# Editing an antibody against a Nocardia HigA2-like protein

The target is a HigA2-like helix-turn-helix domain-containing protein from Nocardia.

Target sequence: MSALDLKVRLQFATAIWDRISELELSGVEAAARLGCGSTEITRIKQQKVEGFSVSKLCEWAEKLRLDVDVVFTGPSTDAHAERRHA

Starting antibody Fv, with heavy (HC) and light (LC) chains each numbered sequentially: VH: QVQLVESGGGVVQPGTSLRLSCAASGFTISDYGMHWVRQAPGKGLEWVAIIYPLRGRKYYADSVKGRFTISRDNSRNTLYLQMNSLRAEDTAVYYCAKTRSSSSGSGGPPLEHWGQGTLVTVSS VL: DIQMTQSPSTLSASVGDRVTITCRASQSVDNLLAWYQQKPGKAPKLLIYKASNLQSGVPLRFSGSGSGTEFTLTISSLQPDDFATYYCQQQDLLFTFGQGTKVEIK

Computed backbone of the complex, before any changes:
């Protein structure tokens, strides 16, 4: 799993848990809403995302009615700035 | 012992700005969802805005988005509603309200405690 | 946007009547629905949260039911203190109120 893939999953897990908390859903209620088990809800809370695809996390975000925008901030220059001479 | 006291209402002209305050006592304002709800004379309730505890995420009704800003001052235990570009349709009694449960609660986000309201009249 | 429609808009009833007010959502809101009572010149008072849970201090003659898109508030035996306007509010996607139901003395 790439560093970017993990970063995306963690951001989704945080937003999903924040939304569950905003709606004040119990673990059982959240599991029912997402169509998953309470084990998956516990993993989301704990940010244990290795077992979740980005596609699954997107599906869950949609079920919670999260409004998601993807923003690209430009090239990643911190690690490569010295190597690129104009 | 929970108490919410709104202030800052008055008669203003369209296009002007006004800031409402809601002084809270008996609880820590940053631990709860705090809302503004309004009611035009003789009309029903209309939700306006929320600020959530902790991270302080904010949401607004479409009718006020871009014109109104909800905020809080935790050191004064006070909620605010900044209202810009006021319109005649904004004429209402404005209530502040506190959710039933804290960020760690399990009771849902209903509006358990309400202030007495403050009247805003926007007329030419 | 989730629209909330209450019915009826007004009802006339006598003390002792069983009163039922319906709230319909344009989209499912699961059980994230609250009911409020408001008397003239007063702030609203919370009655029911999460569709069916009675708020502390609310008389047992009040009850709520439903989930998804259709909800009811029931007063089993109307009392003089119950003549008021009642609002539902969904709490899933933002916090939309219904237009209100006024319960009047017959």

Every structure and effect on binding described here comes from computation, not experiment.

## HC Arg55Phe and LC Asp30Ser

HC Arg55 forms a salt bridge with target Asp18, as LC Asp30 does with target Arg33. Does changing them to phenylalanine and serine reduce predicted affinity?

Yes, it reduces it, and the starting antibody remains the working design. The new side chains only graze their partners, and HC Arg57 also loses its bridge to Asp18. Lost charge pairing is a likely cause, though neither edit is tested alone.

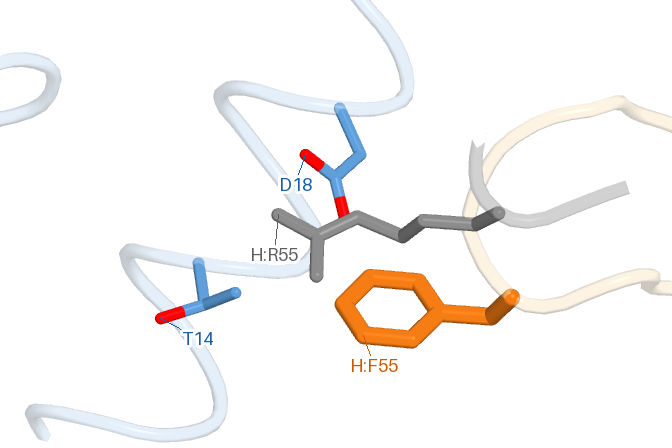
HC Arg55Phe near target Thr14 and Asp18, with the old side chain gray, the new one orange and target residues blue. Throughout, dashed lines are the polar contacts of just the one model drawn; the text follows the consensus of the predictions, so the two can differ.

## HC Ser101Ala and LC Lys50Met

HC Ser101 hydrogen-bonds to target Glu24, while LC Lys50 bonds to Glu24's backbone and pairs with target Glu29. Do alanine and methionine here make the modelled binder stick better?

No, predicted binding is far worse, and both are dropped. They make only faint contact, and LC Leu32 leaves target Leu25. Neither side chain can donate a hydrogen bond, a loss that new Glu24 contacts from HC Thr99 and Pro109 apparently cannot repay.

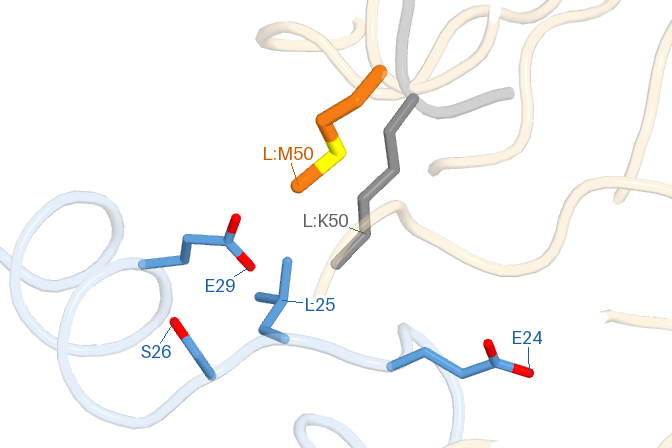
LC Lys50Met beside target Glu24, Leu25 and Glu29.

## HC Tyr52Ser and Ser104Gly

HC Tyr52 rests against target Glu22, and HC Ser104 has no stable contact. If we swap in serine and glycine, is the binder predicted to hold on any differently?

Yes, it is predicted to hold on better, and both edits enter the working design. Ser52 has no lasting contact and Gly104 just brushes Glu22, but HC Ser103 now meets Glu22 and hydrogen-bonds to target Glu24. HC Arg57 loses its bridge to target Asp18. Smaller residues may let the loops settle more favorably.

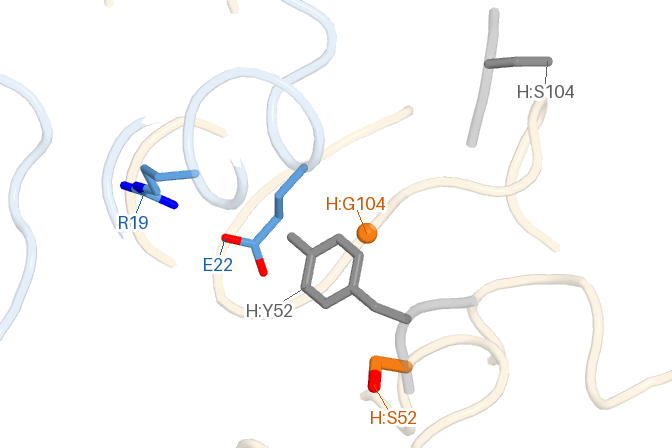
HC Tyr52Ser and Ser104Gly with target Arg19 and Glu22.

## HC Leu54Val and LC Asp30Tyr

HC Leu54 has no regular partner, while LC Asp30 pairs with target Arg33. Do valine and tyrosine here do anything to binding at all?

Yes, they strengthen predicted binding, and both are kept. Val54 nestles against target Asp18, Ser21 and Glu22, and Tyr30 lies against Arg33. HC Ser52 gains a hydrogen bond to Glu22, and HC Arg55 and Arg57 gain contact with Asp18, although HC Ser103 lets go. Compact valine probably fits this helix surface, and aromatic rings often suit arginine's flat end; either edit could be responsible.

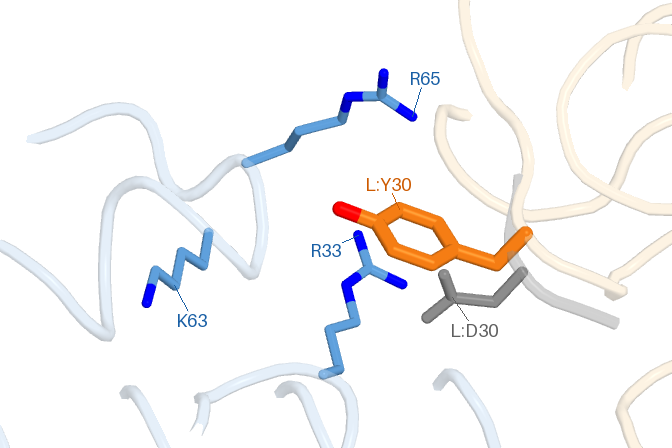
LC Asp30Tyr with target Arg33, Lys63 and Arg65.

## HC Val54Asn, Arg57Lys and Gly105Asp

HC Val54 covers target Asp18, Ser21 and Glu22, HC Arg57 bridges to Asp18, and HC Gly105 skims target Glu24. Do asparagine, lysine and aspartate in their places raise or reduce predicted affinity?

They reduce it sharply and are discarded. Asn54 and Lys57 keep no steady contact, and HC Ser52 loses its hydrogen bond. Asp105 lands near Asp18, so repulsion may compound the lost packing.

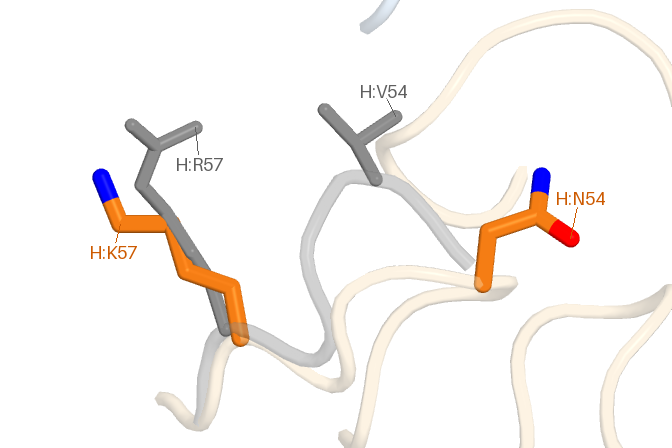
HC Val54Asn and Arg57Lys, with the old binder laid onto the new pose.

## HC Ser52Tyr, Val54Leu and Ser106Gly

HC Ser52 hydrogen-bonds to target Glu22, HC Val54 sits on the same helix, and HC Ser106 grazes target Glu24. Does restoring tyrosine and leucine, with glycine at 106, make the modelled binder stick better?

No, computed binding is worse, so the working design stands. Tyr52 leans on Glu22, Leu54 disengages, and Gly106 brushes target Ser21 and Glu24. Glu22 gains a bridge from HC Arg57 but loses HC Tyr59, and LC Asp92 loses its bridge to target Arg19. The bulkier residues probably fit the helix less well.

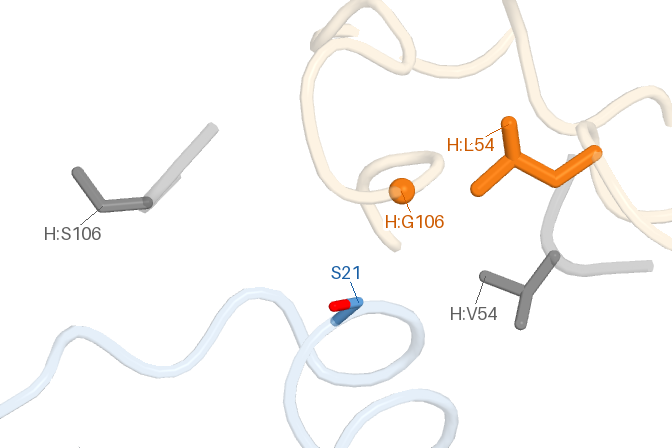
HC Val54Leu and Ser106Gly with target Ser21, the old binder laid onto the new pose.

## HC Ser106Tyr, LC Gln27Met and LC Leu93Ile

HC Ser106 lightly touches target Glu24; LC Gln27 hydrogen-bonds to target Arg65, and LC Leu93 lies against it. If we swap in tyrosine, methionine and isoleucine, does the predicted hold change?

Not really; it is about the same, and the edits are left out. Tyr106 meets target Leu25 and Ser26, Ile93 keeps the Arg65 packing, and Met27 loses the hydrogen bond. LC Leu32 also leaves Leu25, so gains and losses may cancel.

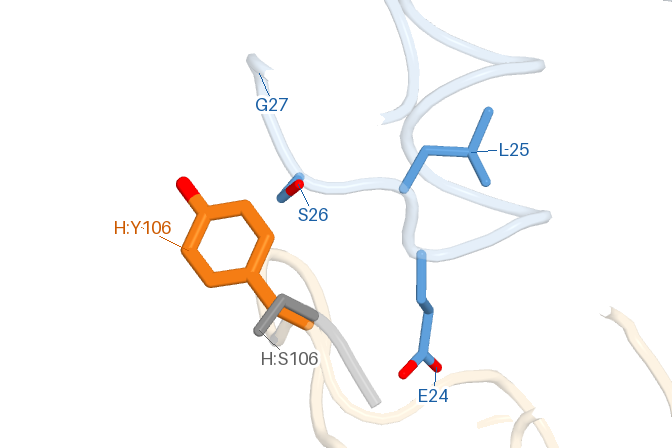
HC Ser106Tyr beside target Glu24, Leu25, Ser26 and Gly27.

## HC Ser52Thr and LC Tyr30Asp

HC Ser52 bonds to target Glu22, and LC Tyr30 rests on target Arg33. Do threonine and aspartate here do anything to binding?

Yes, they greatly weaken predicted binding, and neither is kept. Asp30 regains its salt bridge, but Thr52 touches Glu22 without the hydrogen bond, and HC Val54 loses target Asp18 and Glu22. Threonine's extra methyl may displace the loop, and losing the aromatic ring may also cost.

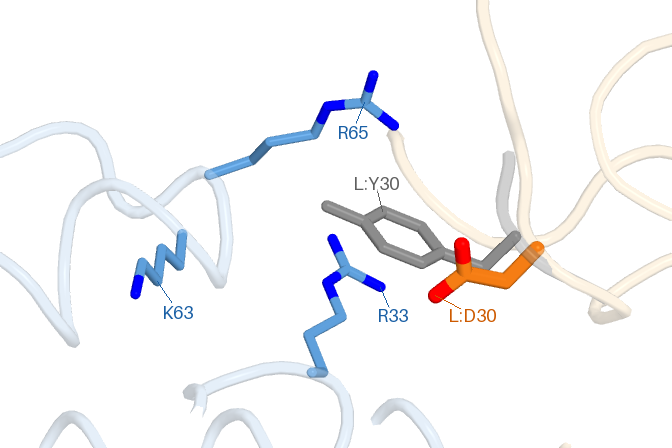
LC Tyr30Asp near target Arg33, Lys63 and Arg65.

## HC Ser106Tyr and LC Asp92Pro

HC Ser106 skims target Glu24. LC Asp92 forms salt bridges with target Arg19, Arg33 and Arg65, plus a backbone hydrogen bond to Arg19. Do tyrosine at 106 and proline at 92 reduce predicted affinity?

Yes, severely, and they are dropped. No reliable bound structure emerges, so new contacts cannot be read. Tyr106 is tolerated in an earlier design, which casts suspicion on proline: it removes the charge and constrains the backbone.

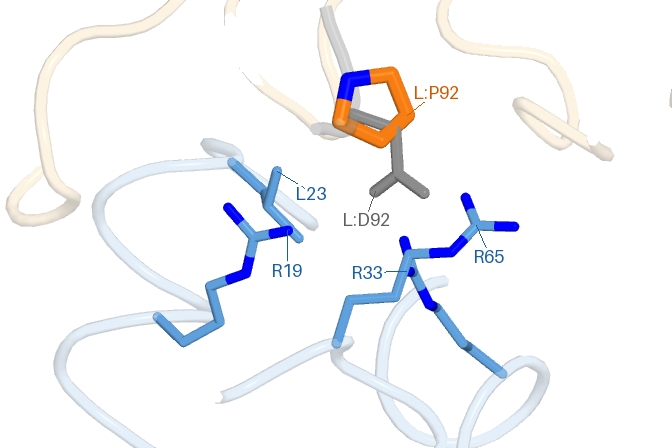
LC Asp92Pro laid onto the earlier design's pose, with target Arg19, Leu23, Arg33 and Arg65.

## HC Ser106Tyr, HC Gly108Ser and LC Asp92Asn

HC Ser106 and Gly108 make glancing contact around target Glu24, while LC Asp92 engages the target's arginine cluster. Do tyrosine, serine and asparagine here make the modelled binder stick better?

No, predicted binding is far worse, and the working design stays. The binder's placement is again uncertain. Asparagine has roughly aspartate's shape without its charge, suggesting that the charge matters, although the HC edits may contribute.

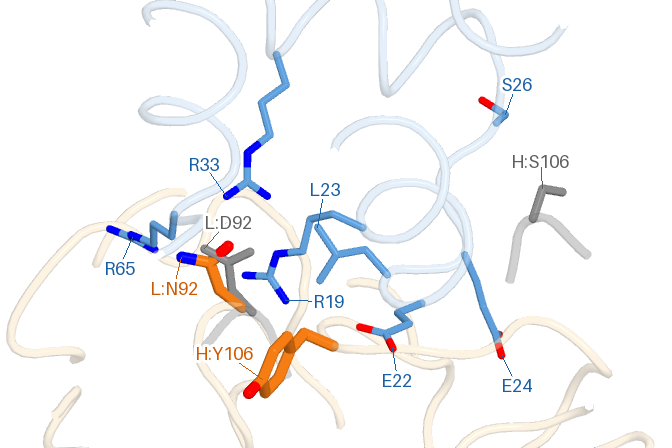
HC Ser106Tyr and LC Asp92Asn laid onto the earlier design's pose, with target residues including Arg19, Glu24, Arg33 and Arg65.

## HC Ser103Gly, Pro110Ala and Leu111Met

None of these residues in the third HC binding loop consistently touches the target. If we swap in glycine, alanine and methionine, does the predicted hold change?

Yes, the binder is expected to hold on better, and all three join the working design. They still make no steady contact. LC Asn31 gains a hydrogen bond to target Glu29, while LC Asp92 loses its bridge to target Arg19. These contacts do not clearly explain the gain; altered loop shape might.

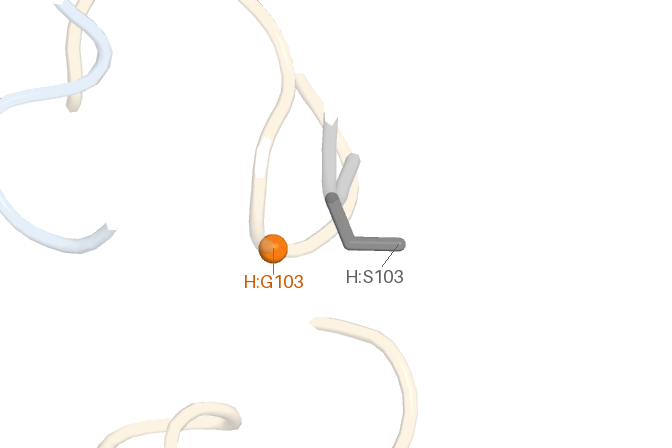
HC Ser103Gly, with no target residue close enough to draw.

## HC Arg55Lys and Gly107Ser

HC Arg55 lies against target Asp18 in a salt bridge, and HC Gly107's backbone bonds to target Glu24. Do lysine and serine here do anything to binding?

Not really; they are predicted to be neutral and are not adopted. These contacts all persist, probably because lysine keeps the charge and serine offers the same backbone groups.

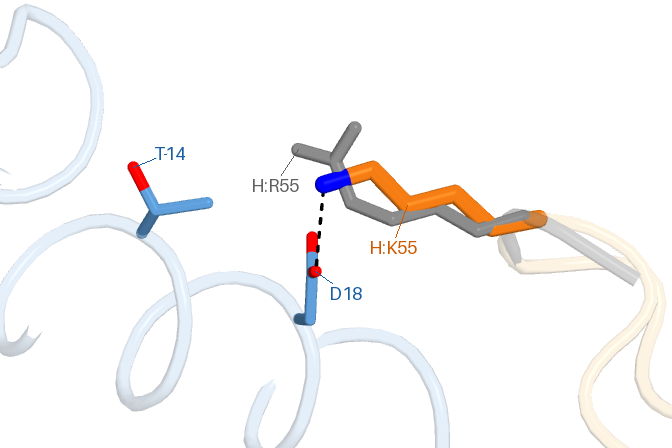
HC Arg55Lys near target Thr14 and Asp18.

## HC Ser52Thr, LC Tyr30Asp and LC Leu93Lys

HC Ser52 bonds to target Glu22, while LC Tyr30 and Leu93 rest on target Arg33 and Arg65, respectively. Do threonine, aspartate and lysine here raise or reduce predicted affinity?

They reduce it greatly and are discarded. Lys93 still meets Arg65 and Asp30 pairs with Arg33, but Thr52 loses the hydrogen bond and HC Val54 loses its helix packing. The first two edits fare similarly without Lys93, so lysine need not be the cause.

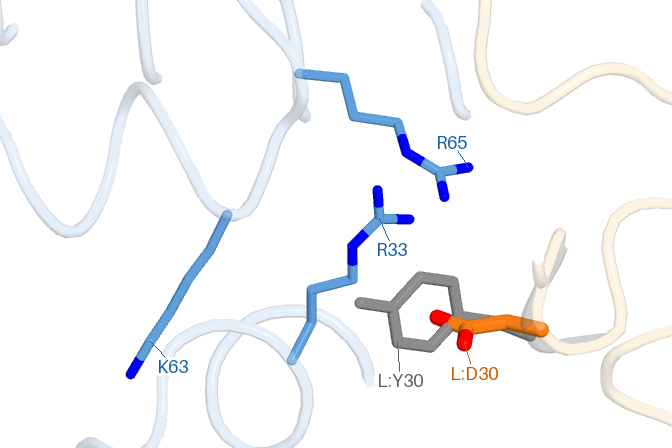
LC Tyr30Asp beside target Arg33, Lys63 and Arg65.

## HC Val54His, Ser101Arg and Ser106Gly

HC Val54 fits against target Asp18, Ser21 and Glu22, HC Ser101 bonds to target Glu24, and HC Ser106 now touches target Ser26. Do histidine, arginine and glycine here make the modelled binder stick better?

No, computed binding is much worse, and none is kept. Gly106 gains a backbone bond with Glu24, but His54 disengages, Arg101 scarcely reaches Glu24, and HC Ser52, HC Gly108 and LC Asn31 lose hydrogen bonds. The larger side chains probably lack room.

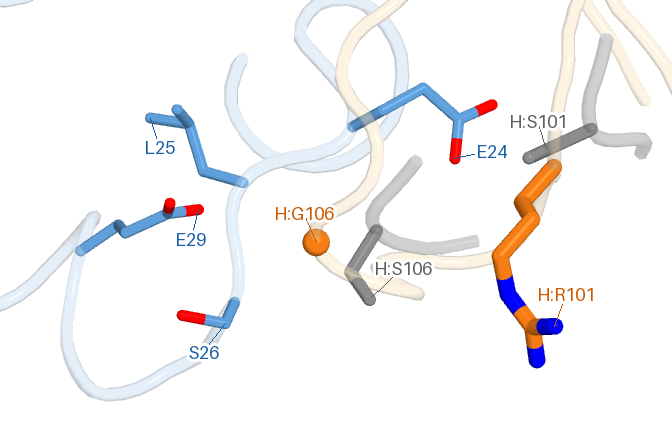
HC Ser106Gly and Ser101Arg with target Glu24, Leu25, Ser26 and Glu29.

## HC Gly108Asn and LC Lys50Val

HC Gly108's backbone bonds to target Glu24, and LC Lys50 links Glu24's backbone with target Glu29. If we swap in asparagine and valine, does the predicted hold change?

Yes, the binder loses much of its predicted hold, and both are dropped. Asn108 only grazes Glu24, Val50 has no lasting contact, and HC Ser106 and LC Asn31 lose their partners. As with methionine, losing lysine's charged tip is a plausible but unisolated cause.

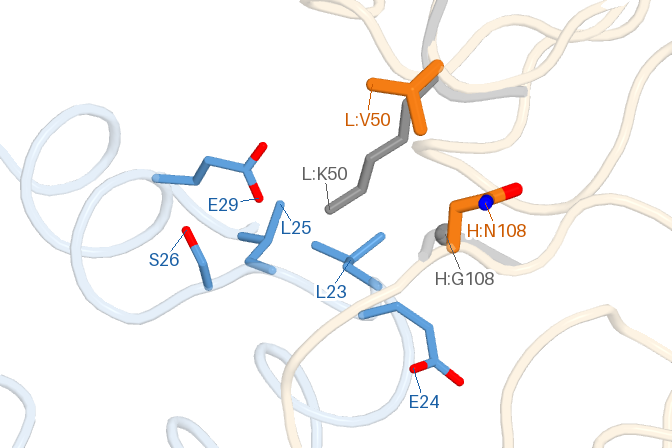
LC Lys50Val and HC Gly108Asn with target Leu23 through Ser26 and Glu29.

## The final design and what the predictions favor

The best design overall is: VH: QVQLVESGGGVVQPGTSLRLSCAASGFTISDYGMHWVRQAPGKGLEWVAIISPVRGRKYYADSVKGRFTISRDNSRNTLYLQMNSLRAEDTAVYYCAKTRSSGGGSGGPAMEHWGQGTLVTVSS VL: DIQMTQSPSTLSASVGDRVTITCRASQSVYNLLAWYQQKPGKAPKLLIYKASNLQSGVPLRFSGSGSGTEFTLTISSLQPDDFATYYCQQQDLLFTFGQGTKVEIK

It carries HC Tyr52Ser, Leu54Val, Ser103Gly, Ser104Gly, Pro110Ala and Leu111Met, plus LC Asp30Tyr. Its predicted binding is far better than the start's, with a confidently modelled interface.

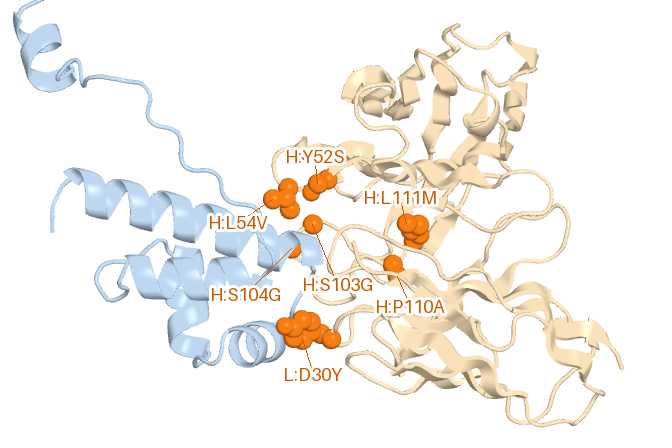
The final complex, with the target pale blue, the binder pale orange and side chains that differ from the start as orange spheres.

Along the target's Asp18 to Glu22 helix, the predictions favor small HC Ser52 and compact, hydrophobic HC Val54, with HC Tyr59 on Glu22. Positive charges at HC 55 and 57 face Asp18, and lysine also serves at 55.

Around target Glu24 and Glu29, they favor hydrogen bonds from HC Ser101, the HC 107 and 108 backbone and LC Asn31, together with positive LC Lys50. Hydrophobic LC Leu32 covers target Leu23 and Leu25.

At the target's arginines, they favor negative LC Asp92, aromatic LC Tyr30 against Arg33, and leucine or isoleucine at LC 93 against Arg65.

The predictions argue against added bulk at HC 52, 54 or 101, acid at HC 105, and uncharged residues at HC 55, LC 50 or LC 92. Because edits come in groups, each single-position preference remains an inference.